# Mutating a minibinder against a Bacillota SAM-dependent methyltransferase

The binder covers a surface formed by the target's N-terminus, several loops and the adjoining helices, where aromatic side chains lie among acidic and basic ones. The target is a SAM-dependent methyltransferase from Bacillota, or possibly one domain of it, and the binder is a 92-residue miniprotein that meets it with two helices.

Target sequence: MKLSKRLKAISDLINPNSKVIDVGSDHAFLDIYLNKYKNCQCLAIDKSKYCTETAIDNARKFEADIKAITNDGLNGITLNDEIIVISGMGTRNIIKILNFDLTNNLILSSHTNIDDLKNFLDKKGYYIYKELIIEDGKTYNIIYAKHKGGAQ

Starting binder: LIEQLEEILEKLDVEFEFLDHLSADLKDIIRELSNEEDDLIEELGDPNAPEVQEVVRDIDTFRKKWKKVNDKMVDNMYAHEEVQKMYDKAKQ

Structure prediction before any mutation:
């Protein structure tokens, strides 16, 4: 199964058998790949019902067992030990989605105002565990962040 | 044979990158239209106003285009898997 360079780089940061929540999942190709080839439990979240229905259809076509829901960010979602992935959005939208107390490991990709995102993470008690730079027609920064008090 | 399969895999990769960018562009258009819909509903106070319904139809048109791109990306993934199997077998 083919992933874009950006999504493949995100997938490579995620250990097999992980629980993943993917916010802004679009086609859910990352979630399908993680489930099918890395034995991950994936929840795909998108604000658009049209994208969510497409994600379910794609999962069926690739015989993947993922969950896909229509939701405004993480509102009303109970978090446990899932890795939260937010990609394909600007820093302002990422900050809005994460504007509550949490300790989950984060994989974030924004091509705008990366310094603002880093400052936000620092204020939230997160440190940058890894940072990747991906060239794919544009430059993408991918940040893997862990919580100092909660994620070891 | 191996060289031909490598060229096909490269062409499939280039096509997939193009489709991925096109999908992102279509989603940006849909997002902008969705903002216009929200603005019109706030201004007019009626989600069923003709002006709002015109934007809703435009959104639907671009969502259908986005879905066609998604289906082409899925077809590309299938073709890539099949050609990759042939390449791996030839390399044995």
């Amino acid at each position: 199964m083919k992933l874009s360079k950006r999504l493949k780089a995100i997938s490579d940061l995620i250990n097999p058998n992980s629980k993943v929540i993917d916010v802004g999942s679009d086609h859910a190709f990352l979630d399908i790949y993680l489930n099918k080839y890395k034995n991950c439990q994936c929840l795909a979240i998108d604000k658009s019902k049209y994208c969510t229905e497409t994600a379910i259809d794609n999962a069926r076509k690739f015989e993947a067992d993922i969950k896909a829901i229509t939701n405004d960010g993480l509102n009303g979602i109970t978090l446990n030990d899932e890795i939260i992935v937010i990609s394909g959005m600007g820093t302002r939208n990422i900050i809005k989605i994460l504007n509550f107390d949490l300790t989950n490991n984060l994989i974030l990709s924004s091509h705008t105002n990366i310094d603002d995102l880093k400052n936000f993470l620092d204020k939230k008690g997160y440190y940058i565990y890894k940072e990747l730079i991906i060239e794919d027609g544009k430059t993408y920064n991918i940040i893997y962040a862990k919580h100092k008090g909660g994620a070891q | 044979l191996i060289e031909q399969l490598e060229e096909i895999l490269e062409k499939l990769d280039v096509e997939f990158e193009f489709l991925d960018h096109l999908s992102a562009d279509l989603k940006d258009i849909i997002r902008e239209l969705s903002n216009e819909e929200d603005d019109l509903i706030e201004e007019l106070g009626d989600p069923n106003a003709p002006e709002v319904q015109e934007v809703v139809r435009d959104i639907d048109t671009f969502r259908k285009k986005w879905k066609k791109v998604n289906d082409k990306m899925v077809d590309n993934m299938y073709a890539h898997e099949e050609v990759q199997k042939m390449y791996d077998k030839a390399k044995q």

All structures and outcomes here are computed, not measured, so every effect on binding is a prediction. Each round mutates the template, the best design so far, and is compared with it.

## Round 1

Serine in place of Val74, with threonine in place of Tyr78, is predicted to be very detrimental to affinity. In the binder's second helix, Val74 packs against the target's Phe29 and Phe62, and Tyr78 against Phe62. The replacements instead hydrogen-bond to target Lys61, and the serine also to Asn58. These polar contacts seem a poor trade for covering aromatic rings, though neither mutation can be blamed individually. The template stays.

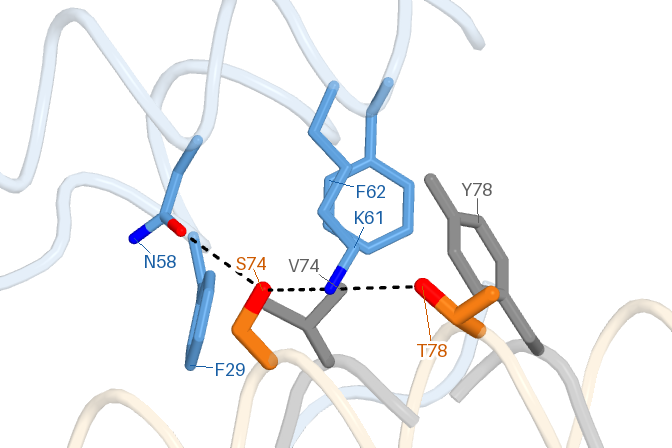
Serine in place of Val74 and threonine in place of Tyr78, with old side chains gray, new ones orange, and target Phe29, Asn58, Lys61 and Phe62 blue. The close-ups each come from a single predicted structure, whose polar contacts are dashed; a bond that most other predictions lack is treated as absent in the text.

## Round 2

With methionine in place of Glu81, predicted recognition of the target is about equal to the template's. The glutamate, late in the second helix, has no lasting contact, while methionine reaches the target's Met1. This small nonpolar contact apparently adds little, and the mutation is set aside.

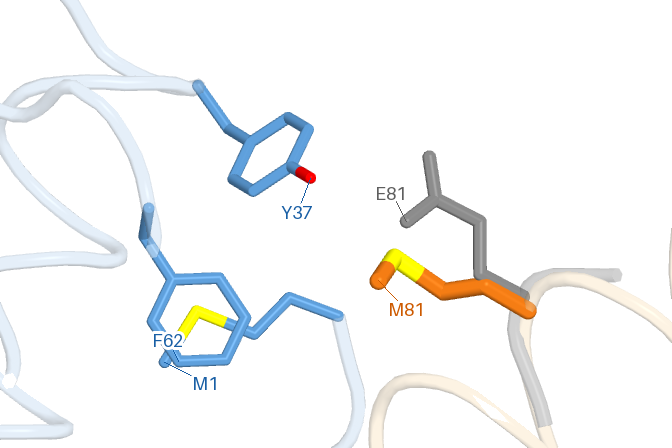
Methionine in place of Glu81, with target Met1, Tyr37 and Phe62.

## Round 3

There is reason to expect that tyrosine in place of Phe16, with arginine in place of Val74, makes binding much weaker. In the first helix, tyrosine preserves the phenylalanine's packing against target Lys2, Leu3 and Ser4. Arginine leaves the two target phenylalanines and lies against Asn58 and Lys61, bringing positive charges together. That makes arginine the likelier cause, but this round cannot separate the two. Neither is kept.

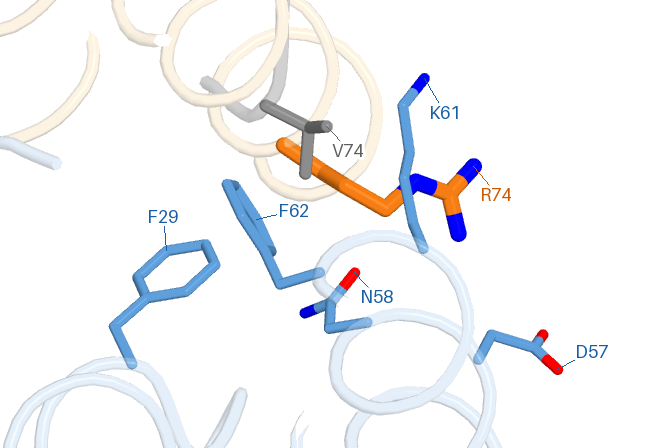
Arginine in place of Val74, with target Phe29, Asn58, Lys61 and Phe62.

## Round 4

The variant with lysine in place of Glu10 and aspartate in place of Glu17 has a predicted affinity similar to the template's. Both sit in the first helix. Position 10 makes no persistent contact with either side chain, and the shorter acid at 17 remains near the like charge of target Asp136. The template is unchanged.

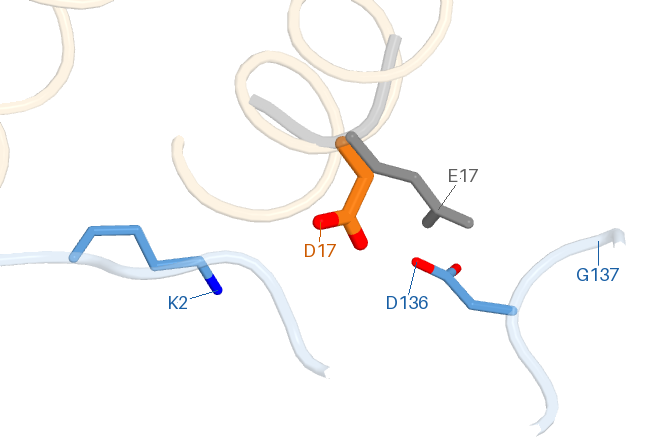
Aspartate in place of Glu17, with target Lys2, Asp136 and Gly137.

## Round 5

Applied to this binder, lysine in place of Arg63 is predicted to be neutral for binding. This second-helix arginine rests against target Tyr50 and also makes a backbone hydrogen bond with it. Lysine keeps the packing and the charge but loses that bond, which therefore looks dispensable. Arginine stays.

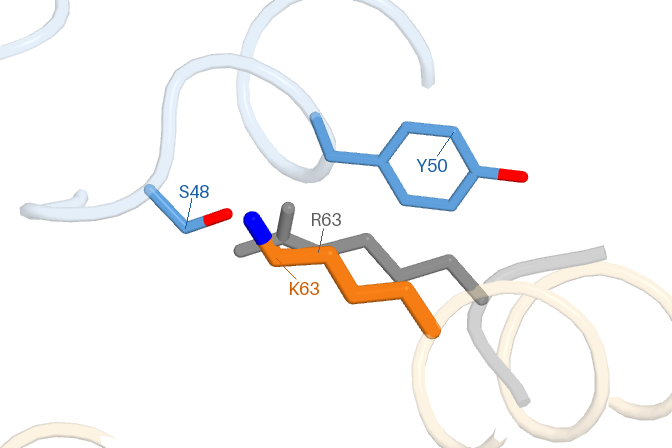
Lysine in place of Arg63, with target Ser48 and Tyr50.

## Round 6

The expected effect of serine in place of Trp66 on affinity is detrimental. From the second helix, the tryptophan's broad ring lies against target Asp26, His27, Tyr50, Cys51 and Thr54. Serine offers only a hydrogen bond to His27 and is probably too small to occupy this space. It is discarded.

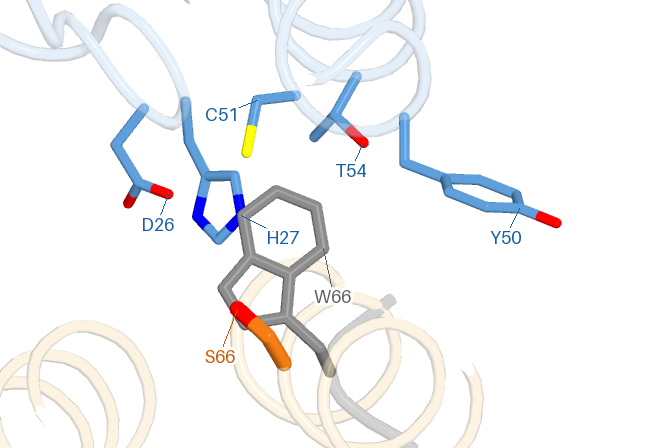
Serine in place of Trp66, with target Asp26, His27, Tyr50, Cys51 and Thr54.

## Round 7

With histidine in place of Trp66, modelled recognition of the target roughly matches the template's. Histidine also gives up the broad packing, but hydrogen-bonds to target Asp26. A medium-sized ring with a polar partner may compensate where serine cannot, so tryptophan is not the only workable choice. With no gain, it nevertheless stays.

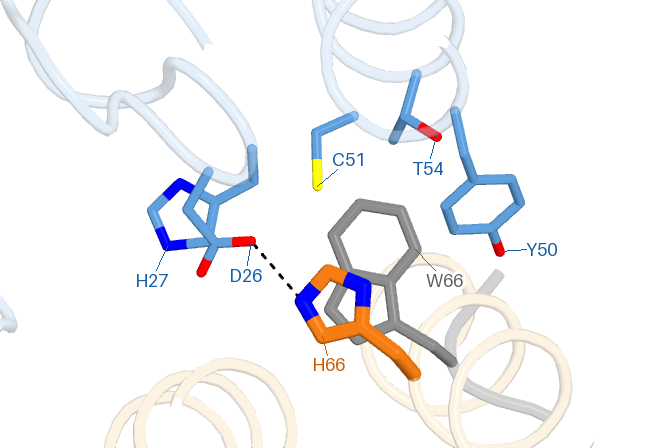
Histidine in place of Trp66, with target Asp26, His27, Tyr50, Cys51 and Thr54.

## Round 8

Threonine in place of Lys27, together with methionine in place of Glu81, is expected to make binding stronger. In the first helix, Lys27 packs against target Asp26 and Cys51 and forms salt bridges with Asp26 and Asp46, whereas threonine only grazes Asp26. The binder's Arg31 now pairs with Asp26, while its His21 and Asp28 engage target Asp136 and Lys138, respectively. Met81 touches target Met1 and Phe62.

Since methionine alone was neutral in round 2, the gain presumably comes from position 27 or from the combination. Removing lysine may leave the acidic site to Arg31, although the same pairing appeared in round 1 and is no guarantee of improvement. Both mutations enter the template.

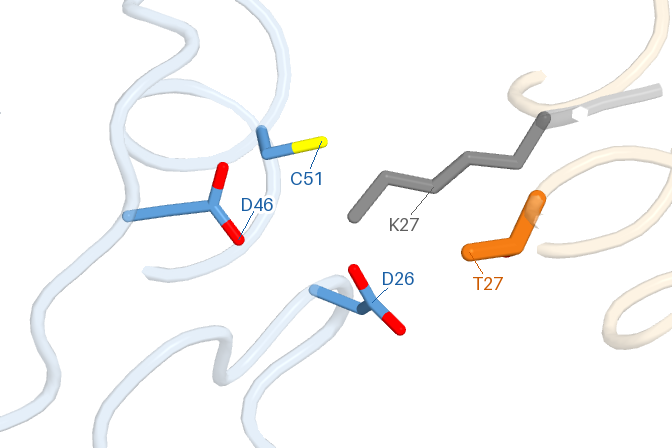
Threonine in place of Lys27, with target Asp26, Asp46 and Cys51.

## Round 9

The variant with arginine in place of Val74 has a far lower predicted affinity than the template. Arginine still touches target Phe62, but loses Phe29 and again sits beside Lys61. Tested alone, it supports the suspicion from round 3: a long, positive side chain seems ill suited to an aromatic patch bordered by lysine. Valine stays.

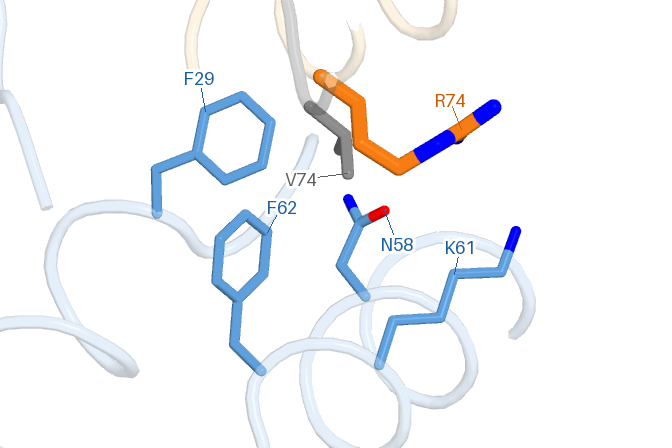
Arginine in place of Val74, with target Phe29, Asn58, Lys61 and Phe62.

## Round 10

On its own, tyrosine in place of Phe16 is predicted to be neutral for binding. It hydrogen-bonds to the backbone of target Lys2 and still packs against that residue, but loses Leu3 and Ser4. The gain and loss may cancel, and phenylalanine is retained.

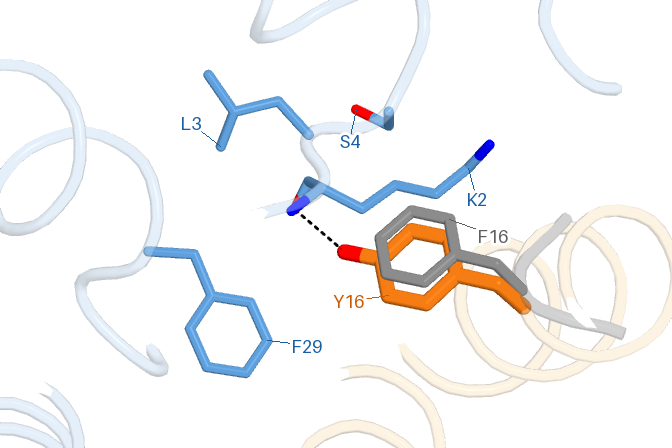
Tyrosine in place of Phe16, with target Lys2, Leu3, Ser4 and Phe29.

## Round 11

No effect on affinity is expected from phenylalanine in place of Lys64. Either side chain at this second-helix position merely brushes target Tyr50, so the new ring probably has too little to pack against. The template stands.

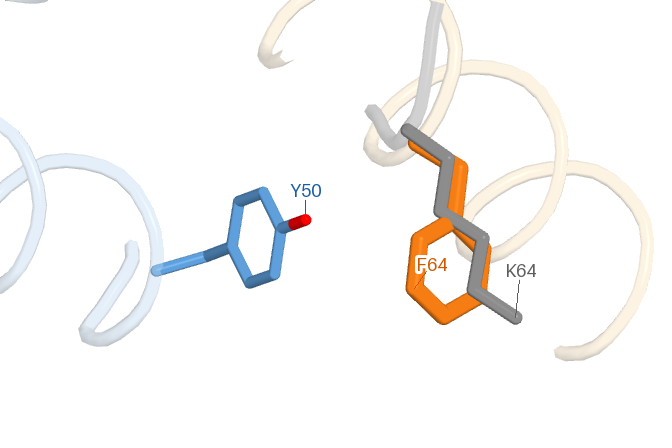
Phenylalanine in place of Lys64, with target Tyr50.

## Round 12

With phenylalanine in place of both Met73 and Met81, predicted recognition is about the same as the template's. At 73, in the second helix, the ring packs against target Phe29 as methionine does. At 81, it trades packing on Met1 and Phe62 for glancing contact with Met1 and Tyr37. The added aromatic bulk shows no net advantage, and both methionines remain.

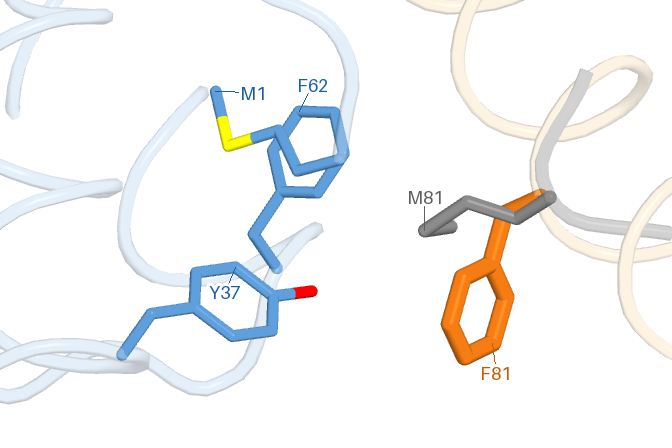
Phenylalanine in place of Met81, with target Met1, Tyr37 and Phe62.

## Round 13

Glutamate in place of Arg57 is expected to make binding neither stronger nor weaker. Neither side chain at this second-helix position holds a contact with the target, which likely explains why reversing the charge goes unnoticed. The mutation is dropped.

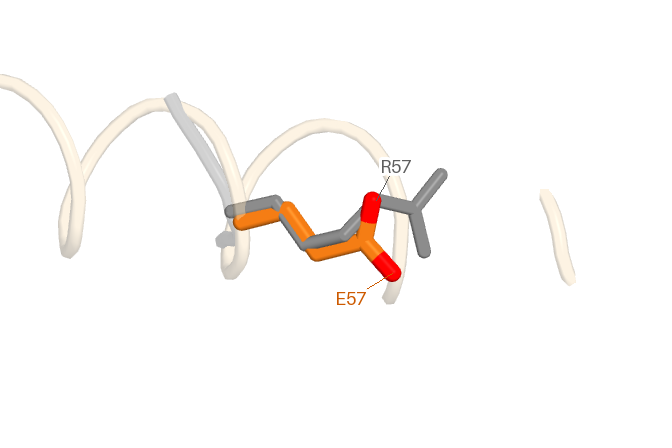
Glutamate in place of Arg57, with no target residue near enough to draw.

## Round 14

The variant with methionine in place of Thr27 has a higher predicted affinity than the template. Where threonine scarcely reaches target Asp26, methionine packs against both Asp26 and Cys51. It appears to restore the reach of the original lysine without its charge. Methionine joins the template.

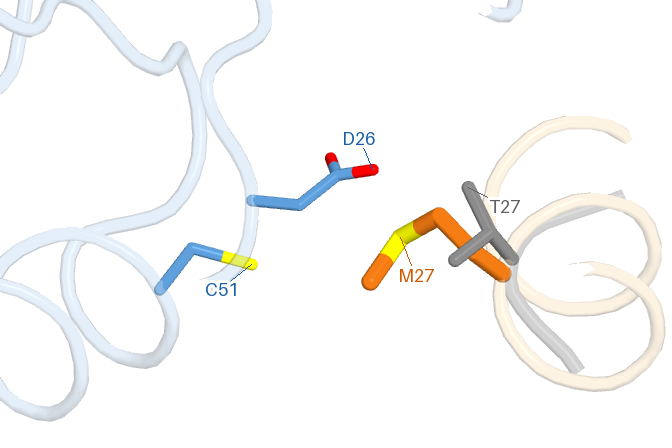
Methionine in place of Thr27, with target Asp26 and Cys51.

## Round 15

Applied to this template, glutamate in place of Arg63 is predicted to be beneficial for binding. Both side chains hydrogen-bond to target Ser48 and pack against Tyr50, so the local contacts do not explain the gain. Elsewhere, binder Asn70 gains contact with target Thr54, and binder Met81 loses Phe62. Since lysine was neutral here, a negative charge may better suit a target segment that includes Lys47. Glutamate is kept.

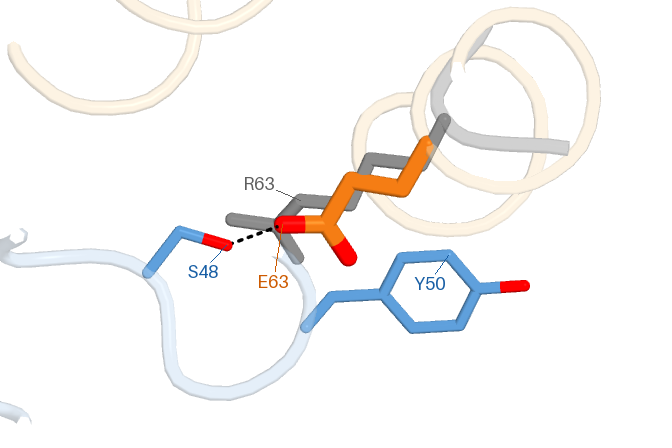
Glutamate in place of Arg63, with target Ser48 and Tyr50.

## The resulting design

The best design is that of round 15, with methionine in place of Lys27, glutamate in place of Arg63 and methionine in place of Glu81. It is predicted to bind far better than the starting design, and its interface is modelled with confidence.

Final binder: LIEQLEEILEKLDVEFEFLDHLSADLMDIIRELSNEEDDLIEELGDPNAPEVQEVVRDIDTFEKKWKKVNDKMVDNMYAHMEVQKMYDKAKQ

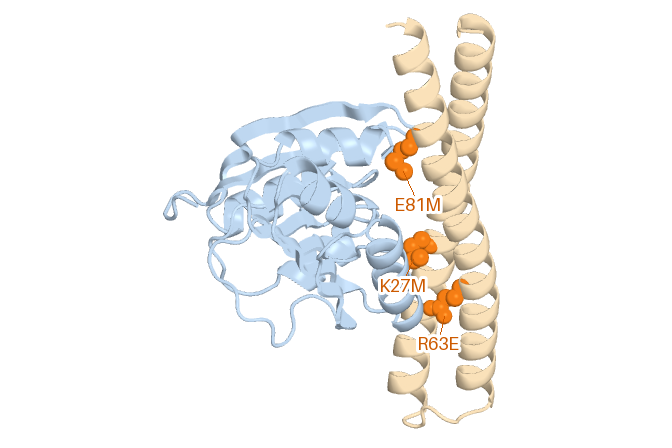
The final complex, with the target pale blue, the binder pale orange, and side chains that differ from the start as orange spheres.

## What this target wants from a binder

The predictions favor nonpolar cover over the target's Phe29 and Phe62, supplied by binder Val74 with Met73 and Met77 alongside. At 66 they favor a ring, either tryptophan packing between target His27 and Tyr50 or histidine bonding to Asp26. Position 27 does best with a long, uncharged methionine against target Asp26 and Cys51, and 63 with glutamate beside Ser48 and Tyr50. Either phenylalanine or tyrosine serves at 16, against the target's N-terminus.

Around these contacts, the final model pairs binder Arg31 with target Asp26 and Asp46. Binder Asp13, Asp28, Asp38 and Asp71 pair with target Lys2, Lys138, Lys47 and Lys61, respectively, though none of these binder positions was mutated.

The predictions argue against arginine at 74, small polar residues at 74 and 78 together, and serine at 66. They show little to gain from the mutations tried at 10, 57 and 64, which lie at or beyond the edge of the interface.